The target is a DUF305 domain-containing protein from Achromobacter aloeverae.

Target sequence: MHGTSLARPRATPMGNVPRRYAMRITPAGLILLACYLLAPAPSPALAQLPPGSAKPQHTQLDKDDQGFLENAMRSGLFEIQAAKMAPQKSRSPDIKAYADKMIQDHAAINAALTRLAVTKGYDLPSEPSIEQKFELKTLDVSDTSFDSKYIQRMGATANHDAVNLFDQATKRSKDQDVKDFATETLPKLEAHLSEGRALEARVMRAPAGRPDTPR

Starting minibinder: SKLQEVQEFILEDVKKSPSAESAIKMVDSMIKFLEDEVAGGGPDPEMDKKIIEFLKQVRAALAQ

Structure prediction before any mutation:
């Protein structure tokens, strides 16, 4: 019994309807059903939409939430495509391990984002933005500077932008499922940024082409 | 060459642009990105400067 929807997390005409009575997931006037297909992944075992939910044929998201889904998918594709260069180009075991983590984590985030977008009737982009593709190209042609470019651009700058994007969605999204997805995902992105900045600091102390030697 | 690969990539994107104004905006964003990399002490300033020079030539041609 998980219908938590109904406490009007979105603007609805008012009454003094008890929110705990109206929440899904929660509570439900209907049961569970609401299982699922497909809920956002970080907690599928905890909350799933009912198998019977139909995919909307047109998006029900406002423009800001559509922009969030689009930019979140482009960010994850950007991270994955950059990180996939590291096995071949990196000379740092720590950067290779970080990049492998970025591939795995962003693949999982993008899968959850895809399931969310399906339930909202929104079609996600299949590739990074034009600007991101140019940045990937400049990274792809690097050789001895790959490690420094990768960790500065992806471990610091791109991660910072992703954290800001998701943080804004936690505060401004009007769709509760989008807000929940952003809230559940944000700590992972913050960890990526923290780890990336720590690794950036180490790479900047060891010039390109030198092994990283912990002591 | 690596520089030539980037140059070809830029020209392909410019050709796909719907107008010269749109292409100029795209080229300007690429220049700003690379100028910020050079100014921030990025690790490959000589390659970045060569790409900036090429982008400025493309911009000048688009502005004619």

All structures and binding outcomes here are computed predictions, not laboratory measurements.

The first mutant is F33W, in the binder's second helix, where Phe33 rests against the target's Phe134, Glu135 and Arg153. The interface after F33W is predicted to be far less stable. The mutant cannot be placed on the target with confidence, so there are no new contacts to inspect. Tryptophan's double ring may simply be a poor fit for the space phenylalanine occupies.

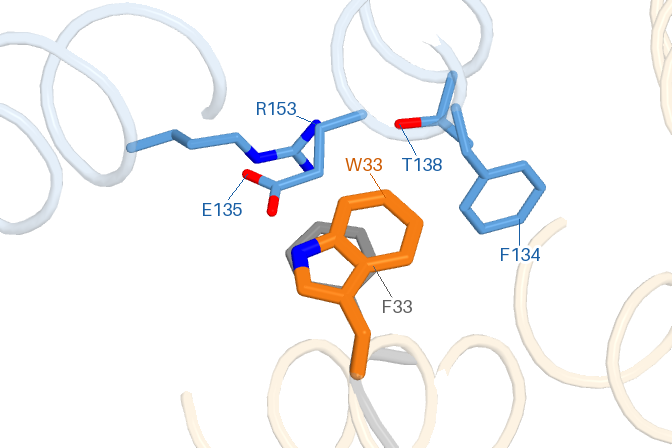
F33W beside target Phe134, Glu135, Thr138 and Arg153, with the old side chain in gray, the new one in orange and target residues in blue. Throughout, dashed lines are the polar contacts of just the one model drawn; the description keeps to bonds found in a majority of the models.

Next, the starting binder is altered by E5F, V6Y and P43V. In its first helix, Glu5 forms a salt bridge with target Lys137, and both Glu5 and Val6 touch target Val141. The loop residue Pro43 lies against target Ser145, Ser148 and Lys149. The binder's predicted grip is greatly loosened, and no reliable bound arrangement emerges. Losing the charge pair, adding two bulky rings or relaxing the loop could each be responsible.

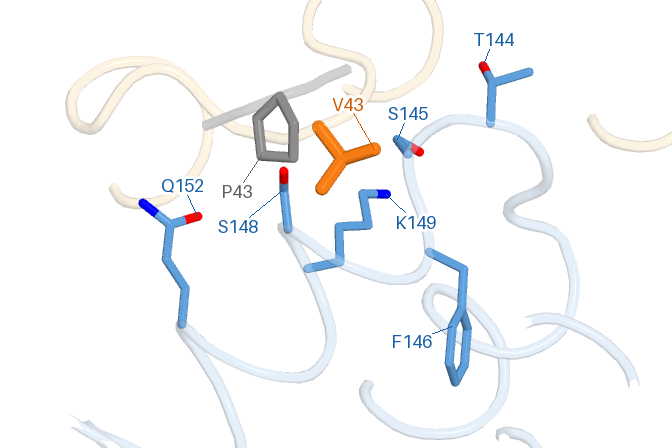
P43V with nearby target residues, including Ser145, Ser148 and Lys149.

Another mutant combines F9Y, K15A and S17Q. Phe9, in the first helix, contacts target Lys133, Phe134 and Lys137, while the binder's Lys15 and the loop residue Ser17 have no lasting contacts. The modelled interaction benefits, and this becomes the running best. The binder shifts, with Tyr9 against target Phe134 and Lys137 and Gln17 grazing target Ile130. Tyrosine keeps the ring and adds a hydroxyl that may suit the lysine-rich surroundings, but the credit cannot be divided among the three mutations.

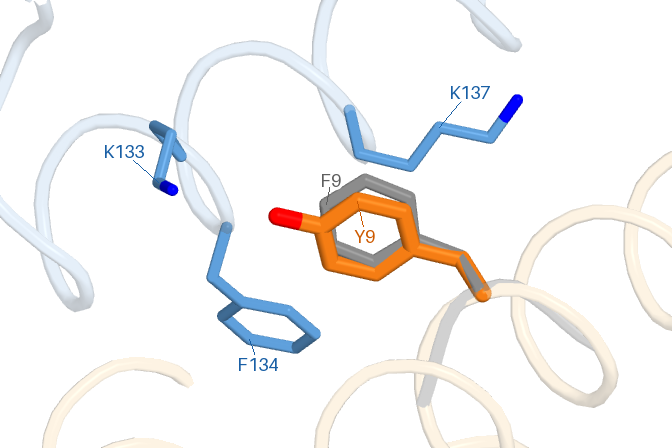
F9Y beside target Lys133, Phe134 and Lys137.

F33Y adds a hydroxyl to the binder ring that meets target Phe134, Glu135 and Arg153. When it is introduced into the running best, predicted binding declines. Tyr33 keeps the first two partners but loses Arg153, and the binder's Glu37 loses its salt bridge to that same arginine. Making room for the hydroxyl may push the helix out of position.

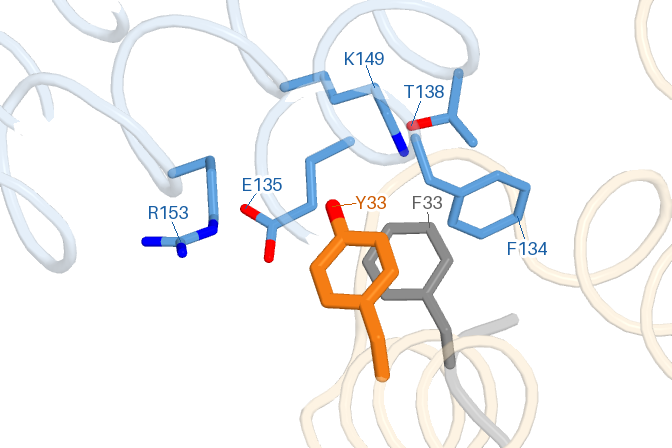
F33Y among target Phe134, Glu135, Thr138, Lys149 and Arg153.

M47L changes a methionine in the binder's third helix that has no regular contact with the target. As I read the prediction, it is a large loss for binding. The binder moves, and Leu47 only brushes target Val141. That contact does not explain the drop, though a branched side chain might disturb the binder's own packing.

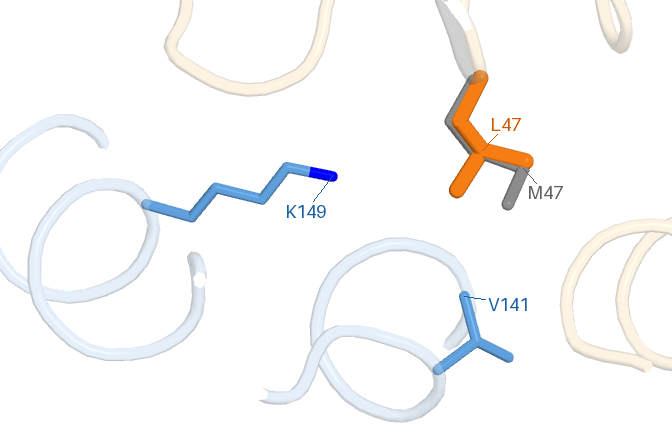
M47L near target Val141 and Lys149.

The binder is next changed by F33M, which puts a flexible chain in place of the ring facing target Phe134, Glu135 and Arg153. What follows for predicted binding is severe impairment. Yet Met33 touches all three, and the repositioned binder even gains a salt bridge from its Asp48 to target Lys149. Reaching the same neighbors is apparently no substitute for the fit of a flat phenyl ring.

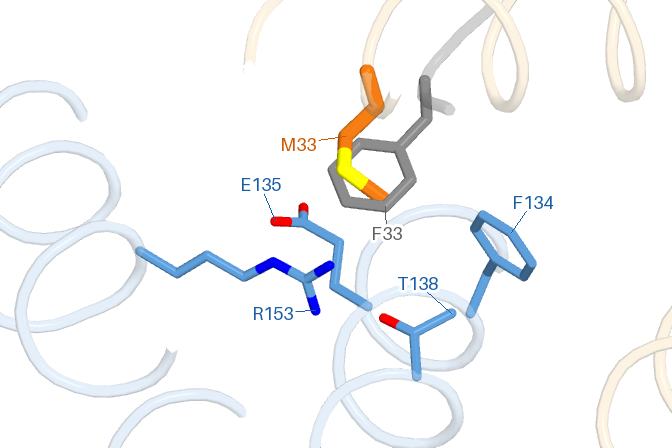
F33M beside target Phe134, Glu135, Thr138 and Arg153.

E12T, E37A and L55F place a mutation in each binder helix. Glu12 has no consistent partner on the target, Glu37 pairs with target Arg153, and Leu55 lightly touches target Phe134. The interface after these mutations is expected to be much less stable, with no dependable placement of the binder. Alanine cannot make the salt bridge, which is one possible cause, but the other two mutations may matter as much.

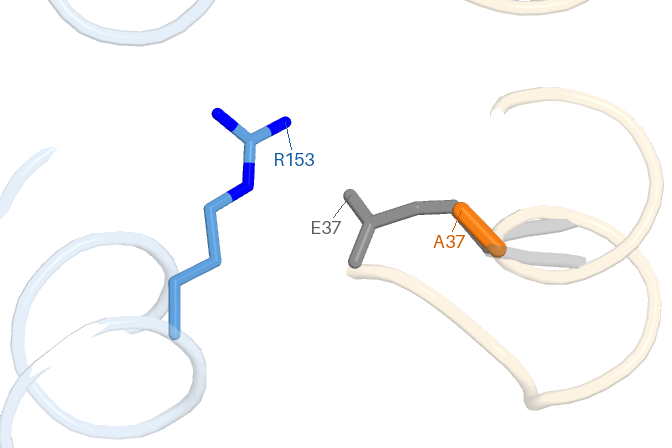
E37A and target Arg153.

The running best is then altered by A20W, at a second-helix alanine with no sustained target contact. Its computed grip loosens. Trp20 finds no steady partner either, while the binder shifts and its Pro43 parts from target Ser145. The effect looks indirect, perhaps because the large ring changes how the helices sit together.

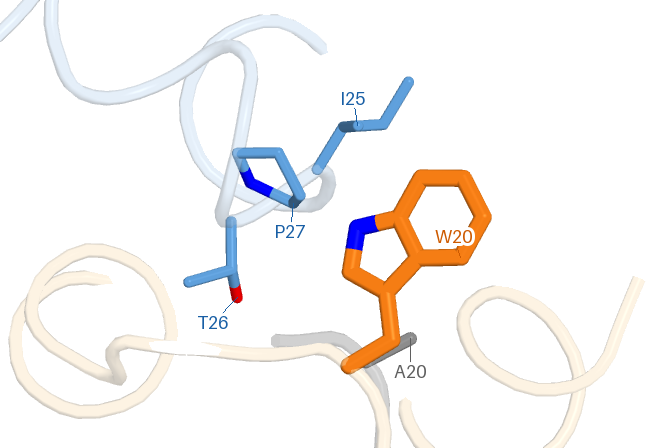
A20W with target Ile25, Thr26 and Pro27.

Q4H, F33Q and P43S come together. The binder's Gln4, in the first helix, does not steadily engage the target, whereas Phe33 meets the patch around target Phe134 and Pro43 the one around target Ser148. The predicted interaction suffers badly, leaving no trustworthy complex. Putting polar side chains at two packing positions is a likely cause, although their effects cannot be separated.

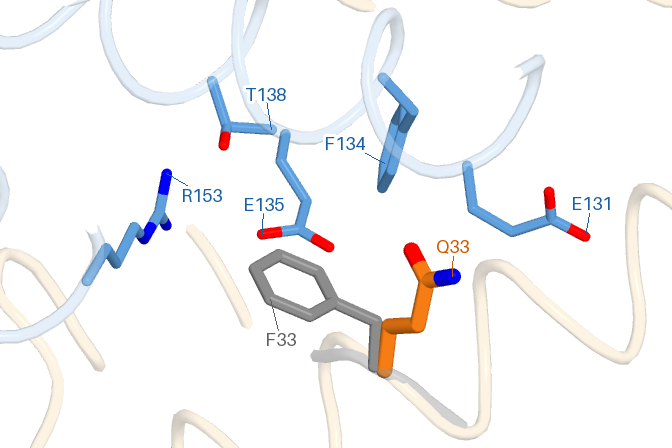
F33Q with target residues including Phe134, Glu135 and Arg153.

E5A, G42T and L62F replace the binder's Glu5, which touches target Lys137 and Val141, along with Gly42 in the loop and Leu62 in the third helix, neither in stable contact. When they enter the running best, modelled binding declines sharply. Ala5 just reaches target Lys137, and Thr42 skims target Lys149. The binder's Pro43 trades target Ser145 and Lys149 for Met204, and its Asp48 pairs with that lysine. The missing Glu5 salt bridge and the displaced loop are both suspects.

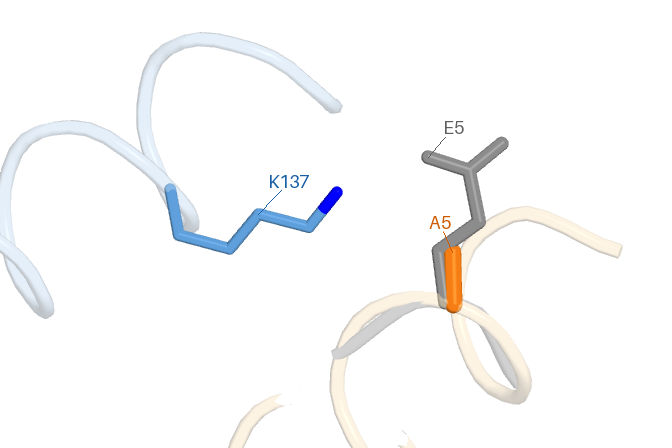
E5A and target Lys137.

L55N replaces the third-helix leucine that grazes target Phe134. I read the computed result as a large loss for binding. The binder shifts, and Asn55 makes no lasting target contact. So faint a contact hardly accounts for the loss. More likely, leucine supports the binder's hydrophobic core, a job that small, polar asparagine does poorly.

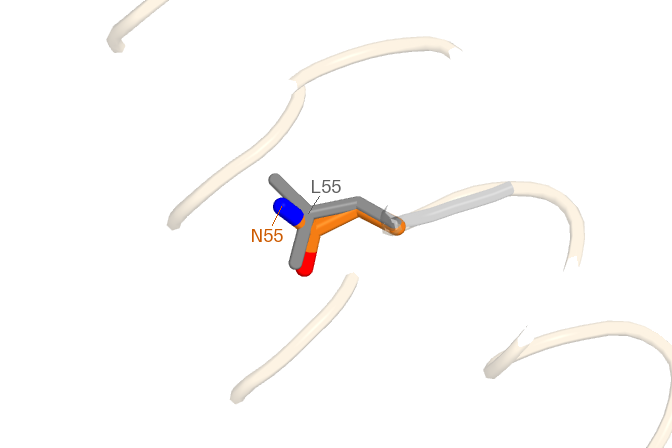
L55N, with no target residue close enough to be drawn.

Now the binder is changed by A20L, D44V and L55K. Ala20 has no steady target partner, Asp44 in the loop brushes target Ser145 and Lys149, and Leu55 just reaches target Phe134. Heavy impairment of binding is predicted, and the bound position becomes uncertain. A charge at position 55 could upset the same core packing, but this mutant does not isolate it.

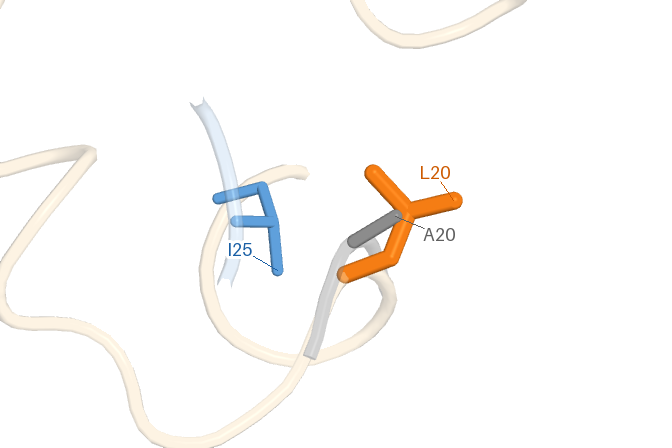
A20L near target Ile25.

F33K puts a positive charge where the binder's phenyl ring meets target Phe134, Glu135 and Arg153. The resulting interface is predicted to be less stable. Lys33 forms a salt bridge with Glu135 but gives up the other two partners. The binder's Glu37 and Asp48 both pair with target Lys149, while its Pro43 leaves target Ser145. The new charge pairs may explain why lysine costs less than methionine, but they do not seem to make up for the ring.

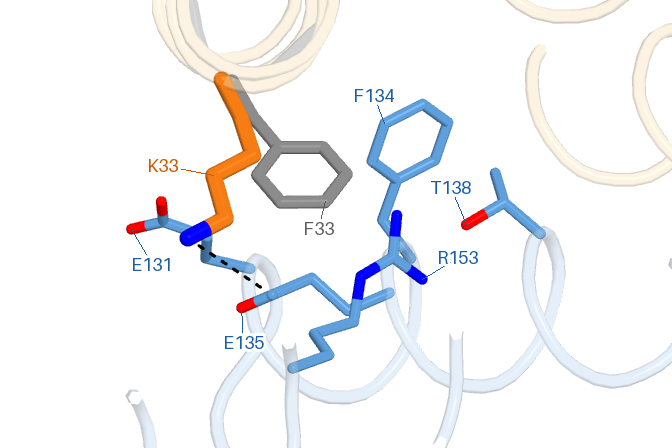
F33K among target Glu131, Phe134, Glu135, Thr138 and Arg153.

The binder is altered by Y9H, F33Y and A61I. Tyr9 lies against target Phe134 and Lys137, Phe33 against target Phe134, Glu135 and Arg153, and the third-helix Ala61 has no regular contact. The expected grip is much looser. Both new rings keep those partners, His9 adds target Lys133, and Ile61 stays unengaged. The shifted binder also brings its Ala15 against target Tyr36. These contacts do not explain the result, though F33Y was already unfavorable alone.

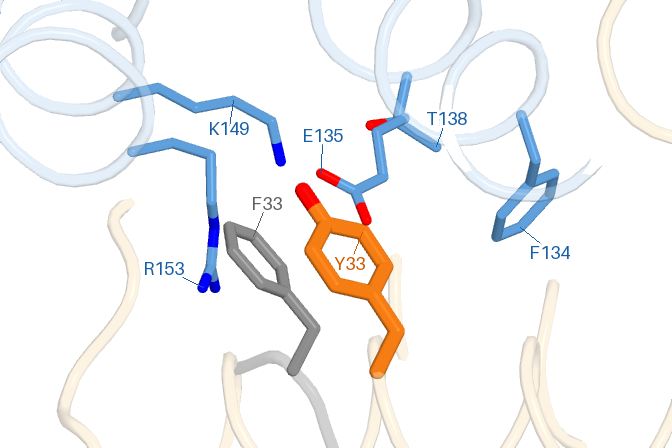
F33Y in this triple mutant, with target residues including Phe134, Glu135 and Arg153.

L11W, E12Y and V14E all fall in the binder's first helix. Leu11 lightly touches target Tyr21, while Glu12 and Val14 make no persistent contact. The computed interaction suffers greatly, and no convincing complex is found. Two large aromatics and a charge in place of valine might disrupt how this helix packs, but the individual effects are unknown.

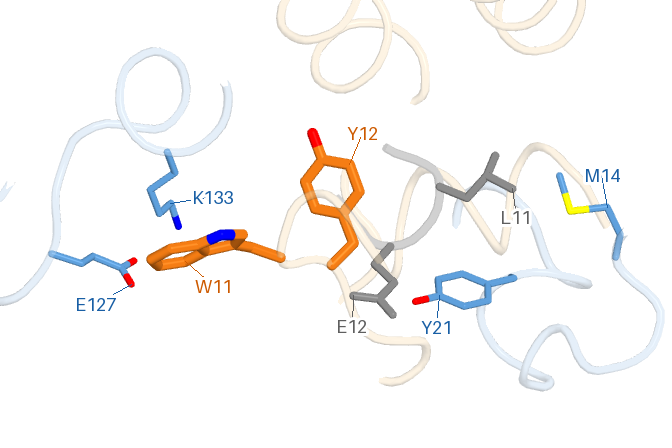
L11W and E12Y with target Met14, Tyr21, Glu127 and Lys133.

M30F changes a second-helix methionine that rests on target Phe134. When it is introduced, predicted binding improves, making this mutant the running best. Phe30 contacts both target Ile130 and Phe134, and as the binder resettles, its Ser29 gains a hydrogen bond to target Glu131. A broad, rigid ring probably covers this hydrophobic patch more fully than methionine does.

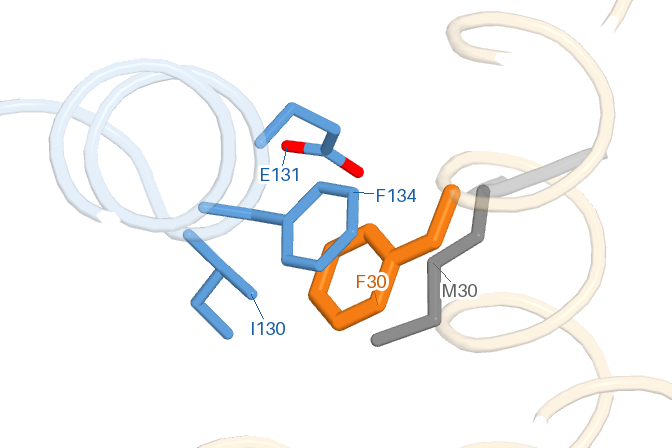
M30F beside target Ile130, Glu131 and Phe134.

F30M, G40Y and D44L remove that ring from target Ile130 and Phe134, replace the unengaged Gly40 at the end of the binder's second helix, and swap out Asp44, which skims target Ser145 and Lys149. To my eye, the prediction is a major loss for binding. The binder adopts a different orientation, with Met30 on target Phe134, Tyr40 on target Met204 and Leu44 without a steady partner. Undoing M30F probably contributes, and the other mutations may reshape the loop.

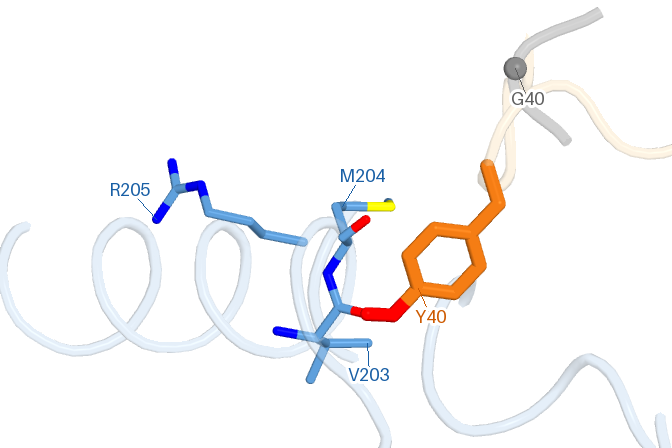
G40Y near target Val203, Met204 and Arg205.

The running best is changed by P43H, at the loop proline lying against target Ser145, Ser148 and Lys149. What follows is a steep fall in predicted binding, with no reliable placement on the target. Proline's compact ring restricts the backbone and may hold the loop in a shape that histidine cannot maintain.

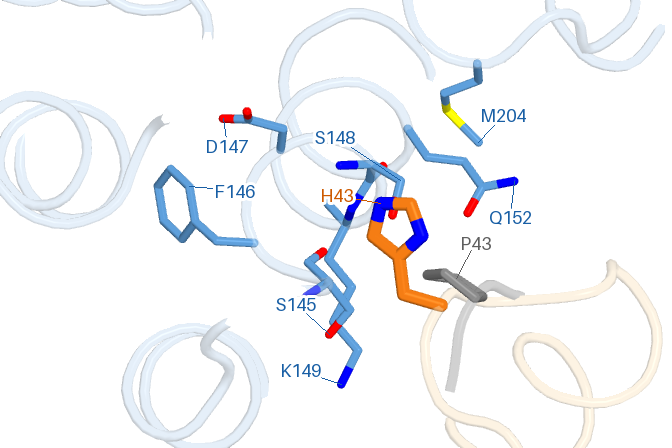
P43H with target residues including Ser145, Ser148 and Lys149.

The best design overall carries F9Y, K15A, S17Q and M30F. It is predicted to bind far better than the starting minibinder, and its interface is modelled with confidence.

Final sequence: SKLQEVQEYILEDVAKQPSAESAIKMVDSFIKFLEDEVAGGGPDPEMDKKIIEFLKQVRAALAQ

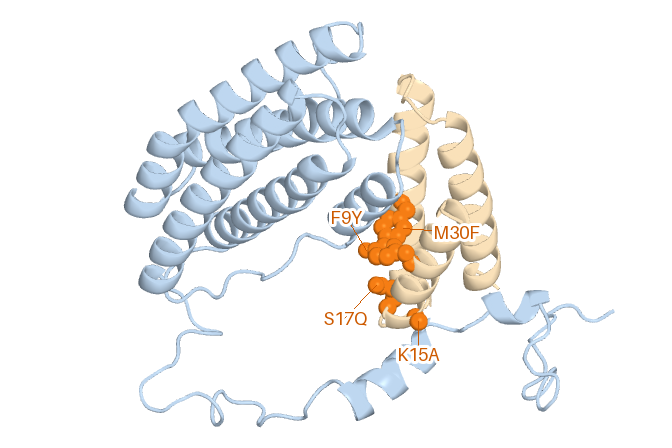
The whole final complex, with the target in pale blue, the binder in pale orange and side chains that differ from the start as orange spheres.

The predictions favor a binder that surrounds the target's Phe134 with aromatic and aliphatic side chains, here Tyr9, Ile10, Phe30, Phe33 and Leu34. The binder's Met26 and Phe30 extend that cover to target Ile130. Phenylalanine does better than methionine at position 30, and better than tryptophan, tyrosine, methionine or lysine at position 33.

Around this center, the favored design keeps acidic residues at positions 5 and 37 to pair with target Lys137 and Arg153, although neither was mutated alone. Its Lys2, Glu5 and Val6 cover target Val141, its Ser29 hydrogen-bonds to target Glu131, and its Ala61 and Gln64 meet target Arg24. At position 43, the predictions favor keeping proline against target Ser145, Ser148 and Lys149.

They argue against trading the ring at position 33 for extra salt bridges, and against assuming that binder positions with little target contact are free to change. Ala20, Met47 and Leu55 each fare better than the replacement tested on its own, probably because they help the binder hold the shape that fits this target.